Side-chain changes in a minibinder against a Halobacillus lipid kinase

The starting design was a 65-residue minibinder, two helices joined by an aspartate-rich loop, that lay against a largely hydrophobic surface of a YegS/Rv2252/BmrU family lipid kinase from Halobacillus.

Target sequence: MYILIVNPAAGNGRGLKLFKQLKKTKEYHRQNIRTFFTKASEGAEALAAELSKIEAPSLKACLVLGGDGTLHEVINGWKPQGRVPICFLPAGSGNDFARGLGVKAGILPLFKAVLRNPEEHHVYLGNYRLPKGEERTFLNNIGIGFDGAVASYADRPAFRIWMRRLHLTKWIYPAALICALPSFKPFEVEVKLDGQAPVMEKVMMITMTNHPYFGGGMKLAPRSDFQHPRMSVILVRALSKQKLLTLFLSVFIGKHTALKEVVEWEADTVHIRTKHETFFQVDGQPSRSDEWLMKKASSKTTFLSNS

Starting binder: MTEDEKLIRQAALRFALAFLDAANKFNGDDDDDDDDGKPTLEEAIKVGELIGDFLIAFYRKEKKQ

Here is the predicted structure of the unmutated complex.
């Protein structure tokens, strides 16, 4: 038996369109597939939690047709995490997770291959905890500071409406990056890696990442990999806003910058504190906090793709 | 316009063109989402101009301080 979770709104309705194509295949009807639809993007976590309670000794996989946000919610809702293999069918606009996993197939070939003879990917995800919060999982990255401010700007309704009126919806993220720049100020962080003595840094941003890709195709951490057992930490120290712009232009064209202010660390655990509540993003979702406890997951999660 | 401002405007255009190139490499030829389309050169030029104007205004404000 398979469970298929569909976000029909993913990719401006692309999720529903793709589901209708999957439903026409022989493979959809030959397999025992139970299909469930999310209501808007925020419904997938609760739905996954309910579905994870279904006792199904023959449950082979959970298939997720949606964007990175849908997958994020399913992973955090399914209890216990890692009990069932997951197939991500990327219907969203960014799809950084599929890119980081190296999946190159289109949705229909991927769907058919997973139902017939899947390849397994055993990957380390990240875990994080906020003050008074439960442990949660992140797929791609957590970015504190500037990248959180960018994500927050990109979520502003007036900004999204204005970009839509200009027929530039595909440009929301890069435009939000530039628009967030003038008001952003560097901030102090206390960073503690692997239980070692804390280091005080003044930064534009600090990012914990599971794979190289960030923010719709930027390659910020070119050496990061899902199979690497330690978390990559990218720290951008305080620098002039002209240098920050230069850094982002370099990253967009895929060049590794030699700026002294850009530091790469590796760690199993990362504990970060700030003096004041600071913007951050988790897998593209903006929020605020002043403390983060993060670690590489101690066990791997199994993802399915085509062979 | 100053030489620095000319450089900022050129950088803004290169930024938009770099995003255009990255976005087009991501989807390839077997893209199933034609409804959303790919970003275009015309859009990149328009965004590059908007970004340039925004950054020049910001640069001028910082020089007053």
């Amino acid at each position: 038996m398979y469970i298929l979770i569909v976000n029909p709104a993913a990719g401006n309705g692309r999720g529903l369109k793709l589901f209708k194509q999957l439903k026409k295949t022989k493979e959809y009807h030959r397999q025992n597939i139970r299909t469930f639809f999310t209501k808007a993007s925020e419904g997938a976590e609760a739905l996954a939690a309910e579905l994870s309670k279904i006792e199904a000794p023959s449950l082979k996989a959970c298939l997720v047709l949606g964007g990175d946000g849908t997958l994020h919610e399913v992973i955090n809702g399914w209890k216990p995490q890692g009990r069932v293999p997951i197939c991500f069918l990327p219907a969203g606009s960014g799809n950084d997770f599929a890119r980081g996993l190296g999946v190159k197939a289109g949705i229909l070939p991927l769907f058919k291959a997973v139902l017939r003879n899947p390849e397994e990917h055993h990957v380390y995800l990240g875990n994080y905890r906020l003050p008074k919060g439960e442990e949660r999982t992140f797929l791609n990255n957590i970015g504190i500071g500037f990248d959180g401010a960018v994500a927050s700007y990109a979520d502003r309704p007036a900004f999204r409406i204005w970009m839509r009126r200009l027929h530039l919806t595909k440009w929301i993220y890069p435009a939000a990056l530039i628009c967030a720049l003038p008001s952003f100020k560097p901030f102090e962080v206390e960073v503690k890696l692997d239980g070692q003595a804390p280091v005080m840094e003044k930064v534009m941003m600090i990012t914990m990442t599971n794979h190289p890709y960030f923010g719709g195709g930027m390659k910020l951490a070119p050496r990061s990999d899902f199979q690497h057992p330690r978390m990559s930490v990218i720290l951008v120290r305080a620098l002039s806003k002209q240098k920050l712009l230069t850094l982002f232009l370099s990253v967009f064209i895929g060049k590794h910058t030699a700026l002294k202010e850009v530091v790469e660390w590796e760690a199993d655990t990362v504990h970060i504190r700030t003096k004041h509540e600071t913007f951050f993003q988790v897998d593209g979702q903006p929020s605020r906090s002043d403390e983060w406890l993060m670690k590489k997951a101690s066990s791997k999660t199994t993802f399915l793709s085509n062979s | 316009m100053t030489e620095d401002e000319k450089l900022i405007r050129q950088a803004a255009l290169r930024f938009a063109l770099a995003f255009l190139d990255a976005a087009n490499k991501f989807n390839g030829d077997d893209d199933d989402d034609d409804d959303d389309g790919k970003p275009t050169l015309e859009e990149a030029i328009k965004v590059g101009e908007l970004i340039g104007d925004f950054l020049i205004a910001f640069y001028r404000k910082e020089k007053k301080q």

Nothing was measured in a laboratory: every structure and every effect described here came from computation.

In the binder's first helix, Phe15 sat among target residues Pro174, Leu177, Ile178, Leu249 and Phe252. In the second, Ile51, Phe54, Leu55 and Phe58 ran along the target helix carrying Ile178, Cys179 and Pro182. The binder's Ala16, Phe19, Pro39, Glu43, Ala44 and Val47 gathered around Trp171 on a target loop, and Glu43 also formed a salt bridge with the target's Lys170. Each round made one change to the parent sequence, the best design up to that point, and was judged against it.

The first round made the change F58M, which according to the prediction left the binder worse at holding the target. Phe58, in the second helix, had rested on the target's Pro182. Aromatic faces pair well with proline rings, and flexible methionine may have been a poor substitute, but the variant could not be placed reliably enough to tell.

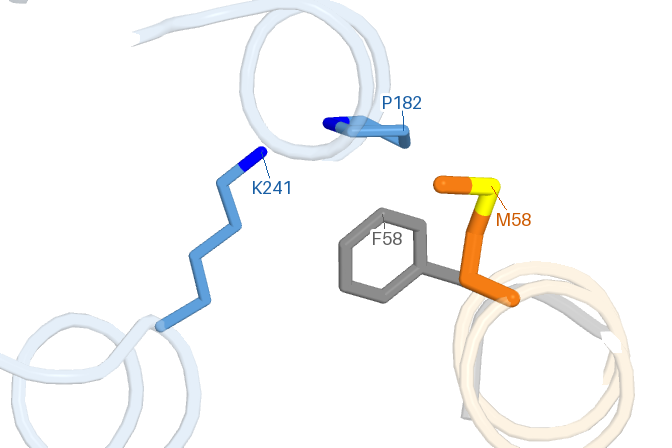
F58M near target Pro182 and Lys241, with the variant laid onto the earlier pose; close-ups show the old side chain in gray, the new in orange and target residues in blue. These views use one predicted model apiece and draw its polar contacts as dashes; the discussion ignores those that don't recur across predictions.

With mutant F54W, predicted target binding was diminished. Phe54, one turn earlier, had touched the target's Ile178, Cys179 and Pro182. The model again settled on no trustworthy arrangement, so it is only an inference that tryptophan's double ring was too bulky.

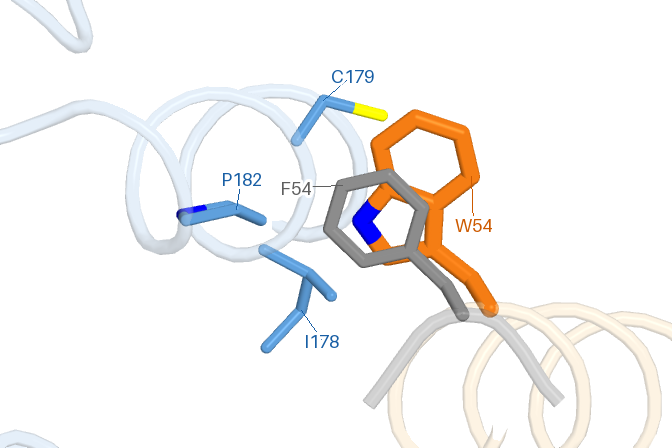
F54W with target Ile178, Cys179 and Pro182.

Due to F15Y, the modelled interaction was reinforced. Tyrosine kept most of phenylalanine's hydrophobic contacts, though not the one with target Leu177, and its hydroxyl allowed a hydrogen bond to the backbone of target Pro174. The binder's Leu50 also reached the target's Trp162. A ring with a polar tip seemed to suit this site, and the variant became the parent sequence.

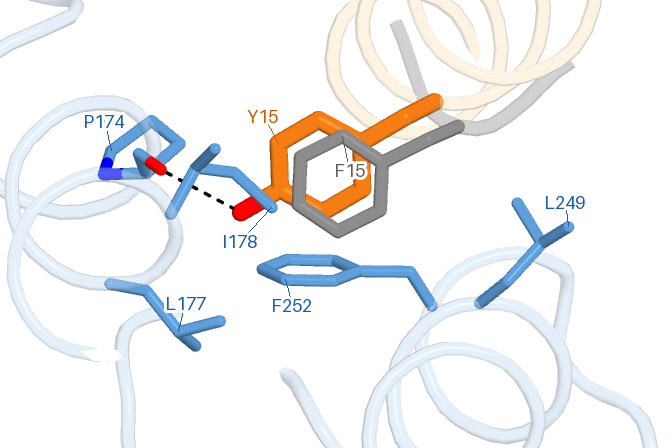
F15Y among target Pro174, Leu177, Ile178, Leu249 and Phe252.

The prediction for F54V was a weaker hold on the target. In the parent, the ring lay on target Cys179 and Pro182, whereas valine only grazed Ile178. Binder Lys46 and Leu50 also lost their packing on target Leu166 and Trp162. Valine was probably too short to span the gap between the helices.

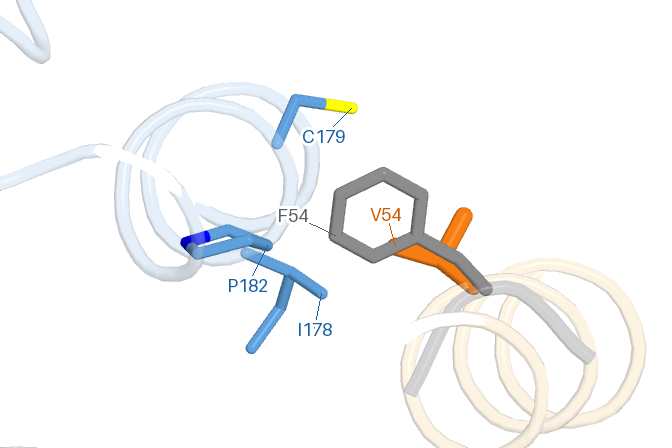
F54V beside target Ile178, Cys179 and Pro182.

In mutant I51F, computed target binding was enhanced. Isoleucine in the second helix had touched only the target's Ile178, while phenylalanine covered Pro174 and Ala175 as well. The binder shifted, and its Lys46 let go of target Leu166 and Leu168, but the broader hydrophobic cover apparently outweighed that loss. Phe51 joined Tyr15 in the parent sequence.

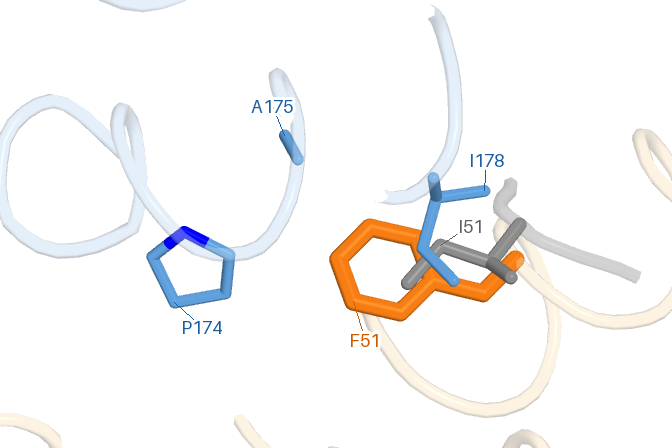
I51F against target Pro174, Ala175 and Ile178.

With D32S, the predicted interaction was severely undermined. Asp32, in the binder's loop, had merely brushed the target's Arg14, and serine found no lasting partner. The binder moved, losing the contact of its Phe26 with target Arg99 and the hydrogen bond from its Glu43 to target Trp171. Negative charge may have mattered here, but so faint a contact does not explain so large an effect.

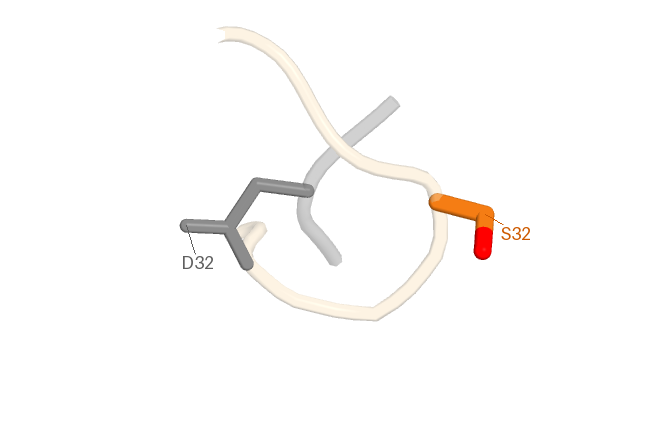
D32S, with the old binder laid onto the new pose and no target residue close enough to draw.

According to the prediction, F54Y made the binder better at holding the target. Tyrosine, like the parent's phenylalanine, lay on target Ile178, Cys179 and Pro182, but the pose changed. Near the start of the first helix, Asp4 now packed against and hydrogen-bonded to target Gln242, and Leu7 met target Thr246. In exchange, binder Tyr15 lost its backbone hydrogen bond and Phe19 left target Phe252. Taken with tryptophan and valine, this suggested that position 54 suited a single six-membered ring, although the hydroxyl had no evident partner. Tyr54 was carried forward.

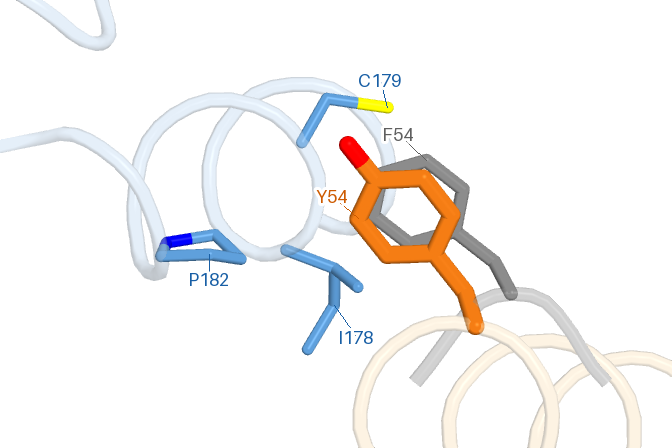
F54Y on target Ile178, Cys179 and Pro182.

Mutant D33E showed diminished target binding in the model. The loop aspartate had just reached the target's Lys17, and the longer glutamate just reached Gln21 instead. The binder shifted, and its Asp4 and Leu7 came away from target Gln242 and Thr246. Since the charge was unchanged, the shift may have mattered more than the local chemistry.

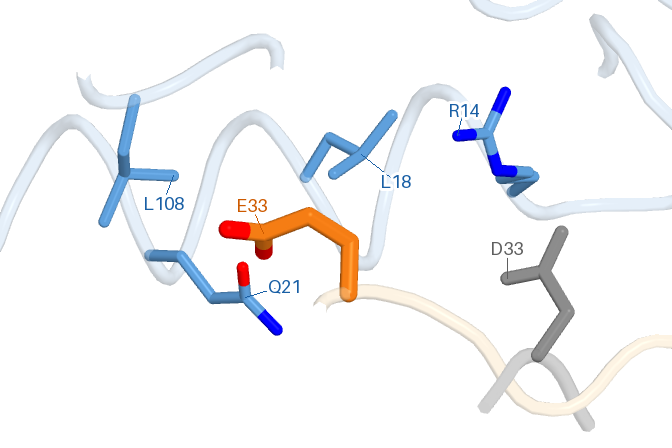
D33E near target Arg14, Leu18, Gln21 and Leu108, with the old binder laid onto the new pose.

Due to F26D, the computed interaction was undermined. Phe26, in the binder's loop, had spread over target Asn95, Ala98 and Arg99; aspartate kept only Arg99, through a salt bridge. Binder Tyr15 regained its hydrogen bond as the pose changed, but the Asp4 and Leu7 contacts disappeared. An exposed charge pair competes with water, and probably could not repay the lost ring packing.

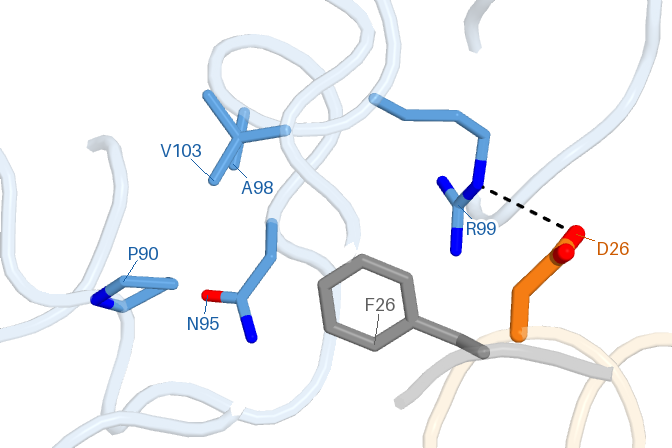
F26D with target Pro90, Asn95, Ala98, Arg99 and Val103.

K46M was predicted to make the binder no better or worse at holding the target. Lys46, in the second helix, had no stable partner in the parent. Methionine reached the target's Leu168, and binder Asp32 gained a salt bridge to target Lys17. These additions brought no clear benefit, perhaps because they lay at the rim of the interface, and the parent sequence kept its lysine.

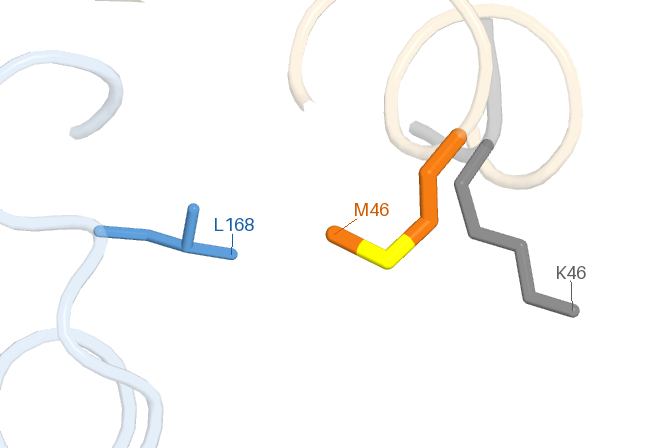
K46M beside target Leu168.

For mutant Y59H, expected target binding was diminished. Tyr59, late in the second helix, had leaned on the target's Leu245, which the smaller, more polar histidine did not hold. The binder settled differently, gaining contacts with target Leu249 and Phe252 but losing those of its Asp4 and Leu7. The larger ring may have helped to steady this end of the interface.

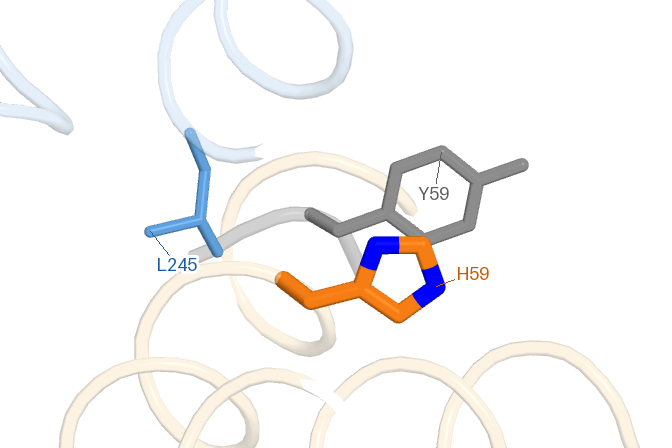
Y59H next to target Leu245.

The change D34F undermined the modelled interaction. Asp34 in the loop had made no persistent contact, whereas phenylalanine found the target's Leu18. The pose moved, restoring binder Tyr15's hydrogen bond while separating Asp4 and Leu7 from the target. The new hydrophobic contact seemingly did not make up for the displacement or the lost charge.

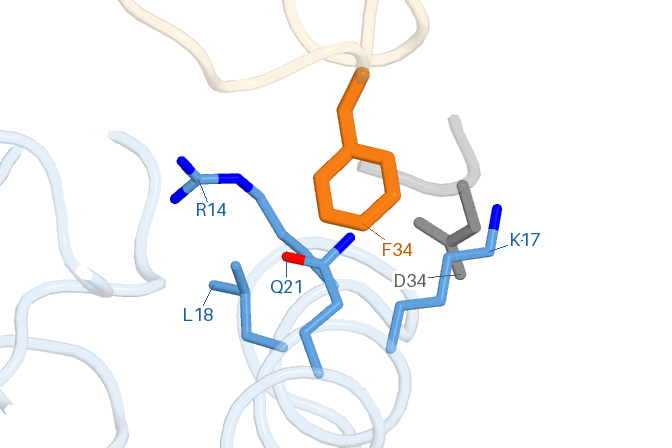
D34F near target Arg14, Lys17, Leu18 and Gln21, with the old binder laid onto the new pose.

According to the prediction, A16L made the binder far worse at holding the target. Ala16, in the first helix, had fitted against the target's Trp171, and leucine touched both Trp171 and Ile178. The binder shifted, adding contacts with target Phe252 and giving up those with Gln242 and Thr246. Leucine probably acted as a wedge where a methyl group had allowed close approach.

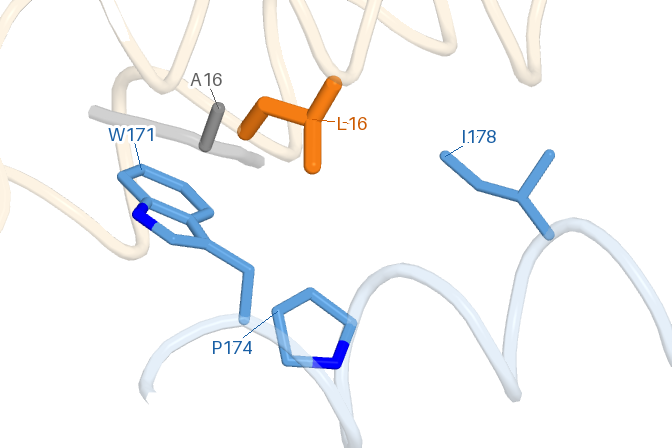
A16L with target Trp171, Pro174 and Ile178.

With mutant G37L, predicted target binding was diminished. The loop glycine had only skimmed the target's Lys170; leucine lay against target Arg14 instead, and the repositioned binder lost its Asp4 and Leu7 contacts. Glycine permits backbone angles that are difficult for leucine, so the loop may have needed that freedom.

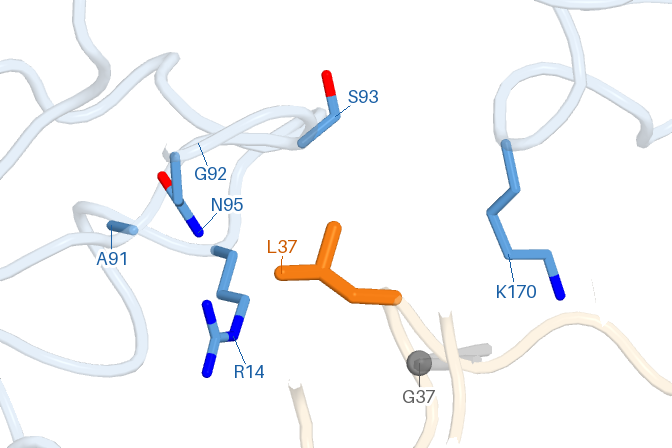
G37L near target Arg14, Ala91, Gly92, Ser93, Asn95 and Lys170, with the old binder laid onto the new pose.

Due to V47Y, the computed interaction was greatly undermined. Val47, in the second helix, had nestled against target Leu168 and Trp171, but tyrosine kept only Leu168. The first helix made new contacts with target Leu245, Leu249 and Phe252, while Asp4 and Leu7 came away. As at position 16, there appeared to be little room beside the tryptophan.

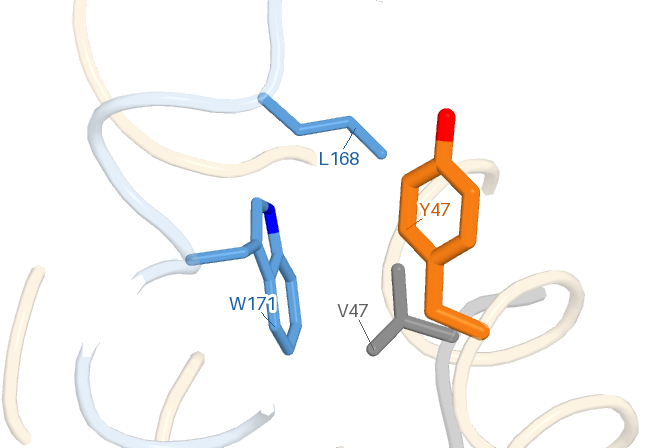
V47Y with target Leu168 and Trp171.

The change Y15F, a return to the original residue, was predicted to leave the binder worse at holding the target. Both rings touched target Pro174, Leu177 and Ile178, but phenylalanine traded Leu249 for Leu245 and Phe252, and the shifted binder lost its Asp4 and Leu7 contacts. Tyrosine was thus preferred in two backgrounds. This parent lacked the hydrogen bond to Pro174, so that bond alone could not explain the preference; the hydroxyl may also have influenced how the ring was seated.

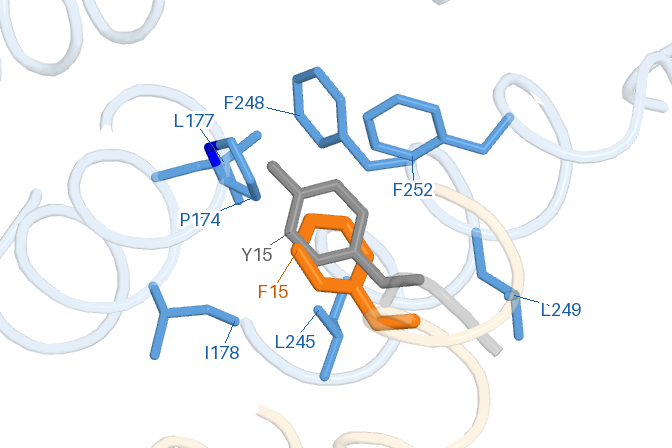
Y15F among target Pro174, Leu177, Ile178, Leu245, Phe248, Leu249 and Phe252.

The best design overall carried F15Y, I51F and F54Y. Its predicted binding was far better than that of the start, and its interface was modelled with confidence.

Final binder: MTEDEKLIRQAALRYALAFLDAANKFNGDDDDDDDDGKPTLEEAIKVGELFGDYLIAFYRKEKKQ

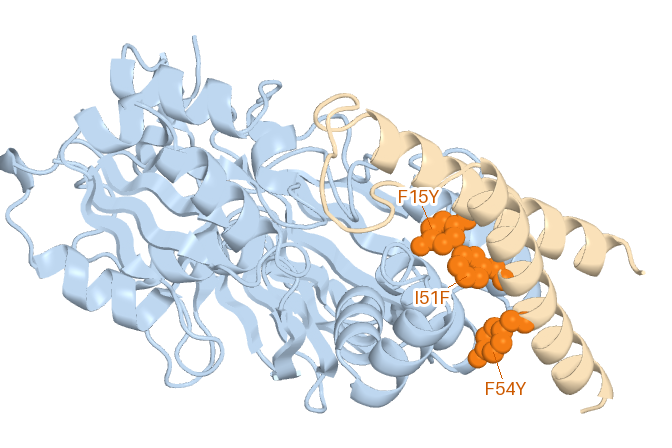
The final complex, with the target in pale blue, the binder in pale orange and the side chains that differ from the start as orange spheres.

For this target, the predictions favored aromatic cover of the helix from Pro174 to Pro182: tyrosine at binder positions 15 and 54, and phenylalanine at 51 and 58. Position 54 accepted neither a double ring nor a short branch. Around target Trp171 they favored compact side chains, Ala16 and Val47, with binder Glu43 bonding to Trp171 and Lys170. At the edges they preferred binder Phe26 against target Arg99 and Tyr59 against Leu245. The contacts of binder Asp4 and Leu7 with target Gln242 and Thr246 vanished in many weaker variants, though their importance was never tested directly.

The predictions argued against adding bulk beside Trp171, exchanging a well-packed ring for a smaller or charged group, and altering the binder loop's Asp32, Asp33, Asp34 or Gly37, however little these touched the target. Above all, they favored changes that improved the fit of the whole binder, since an extra local contact often came with a poorer pose.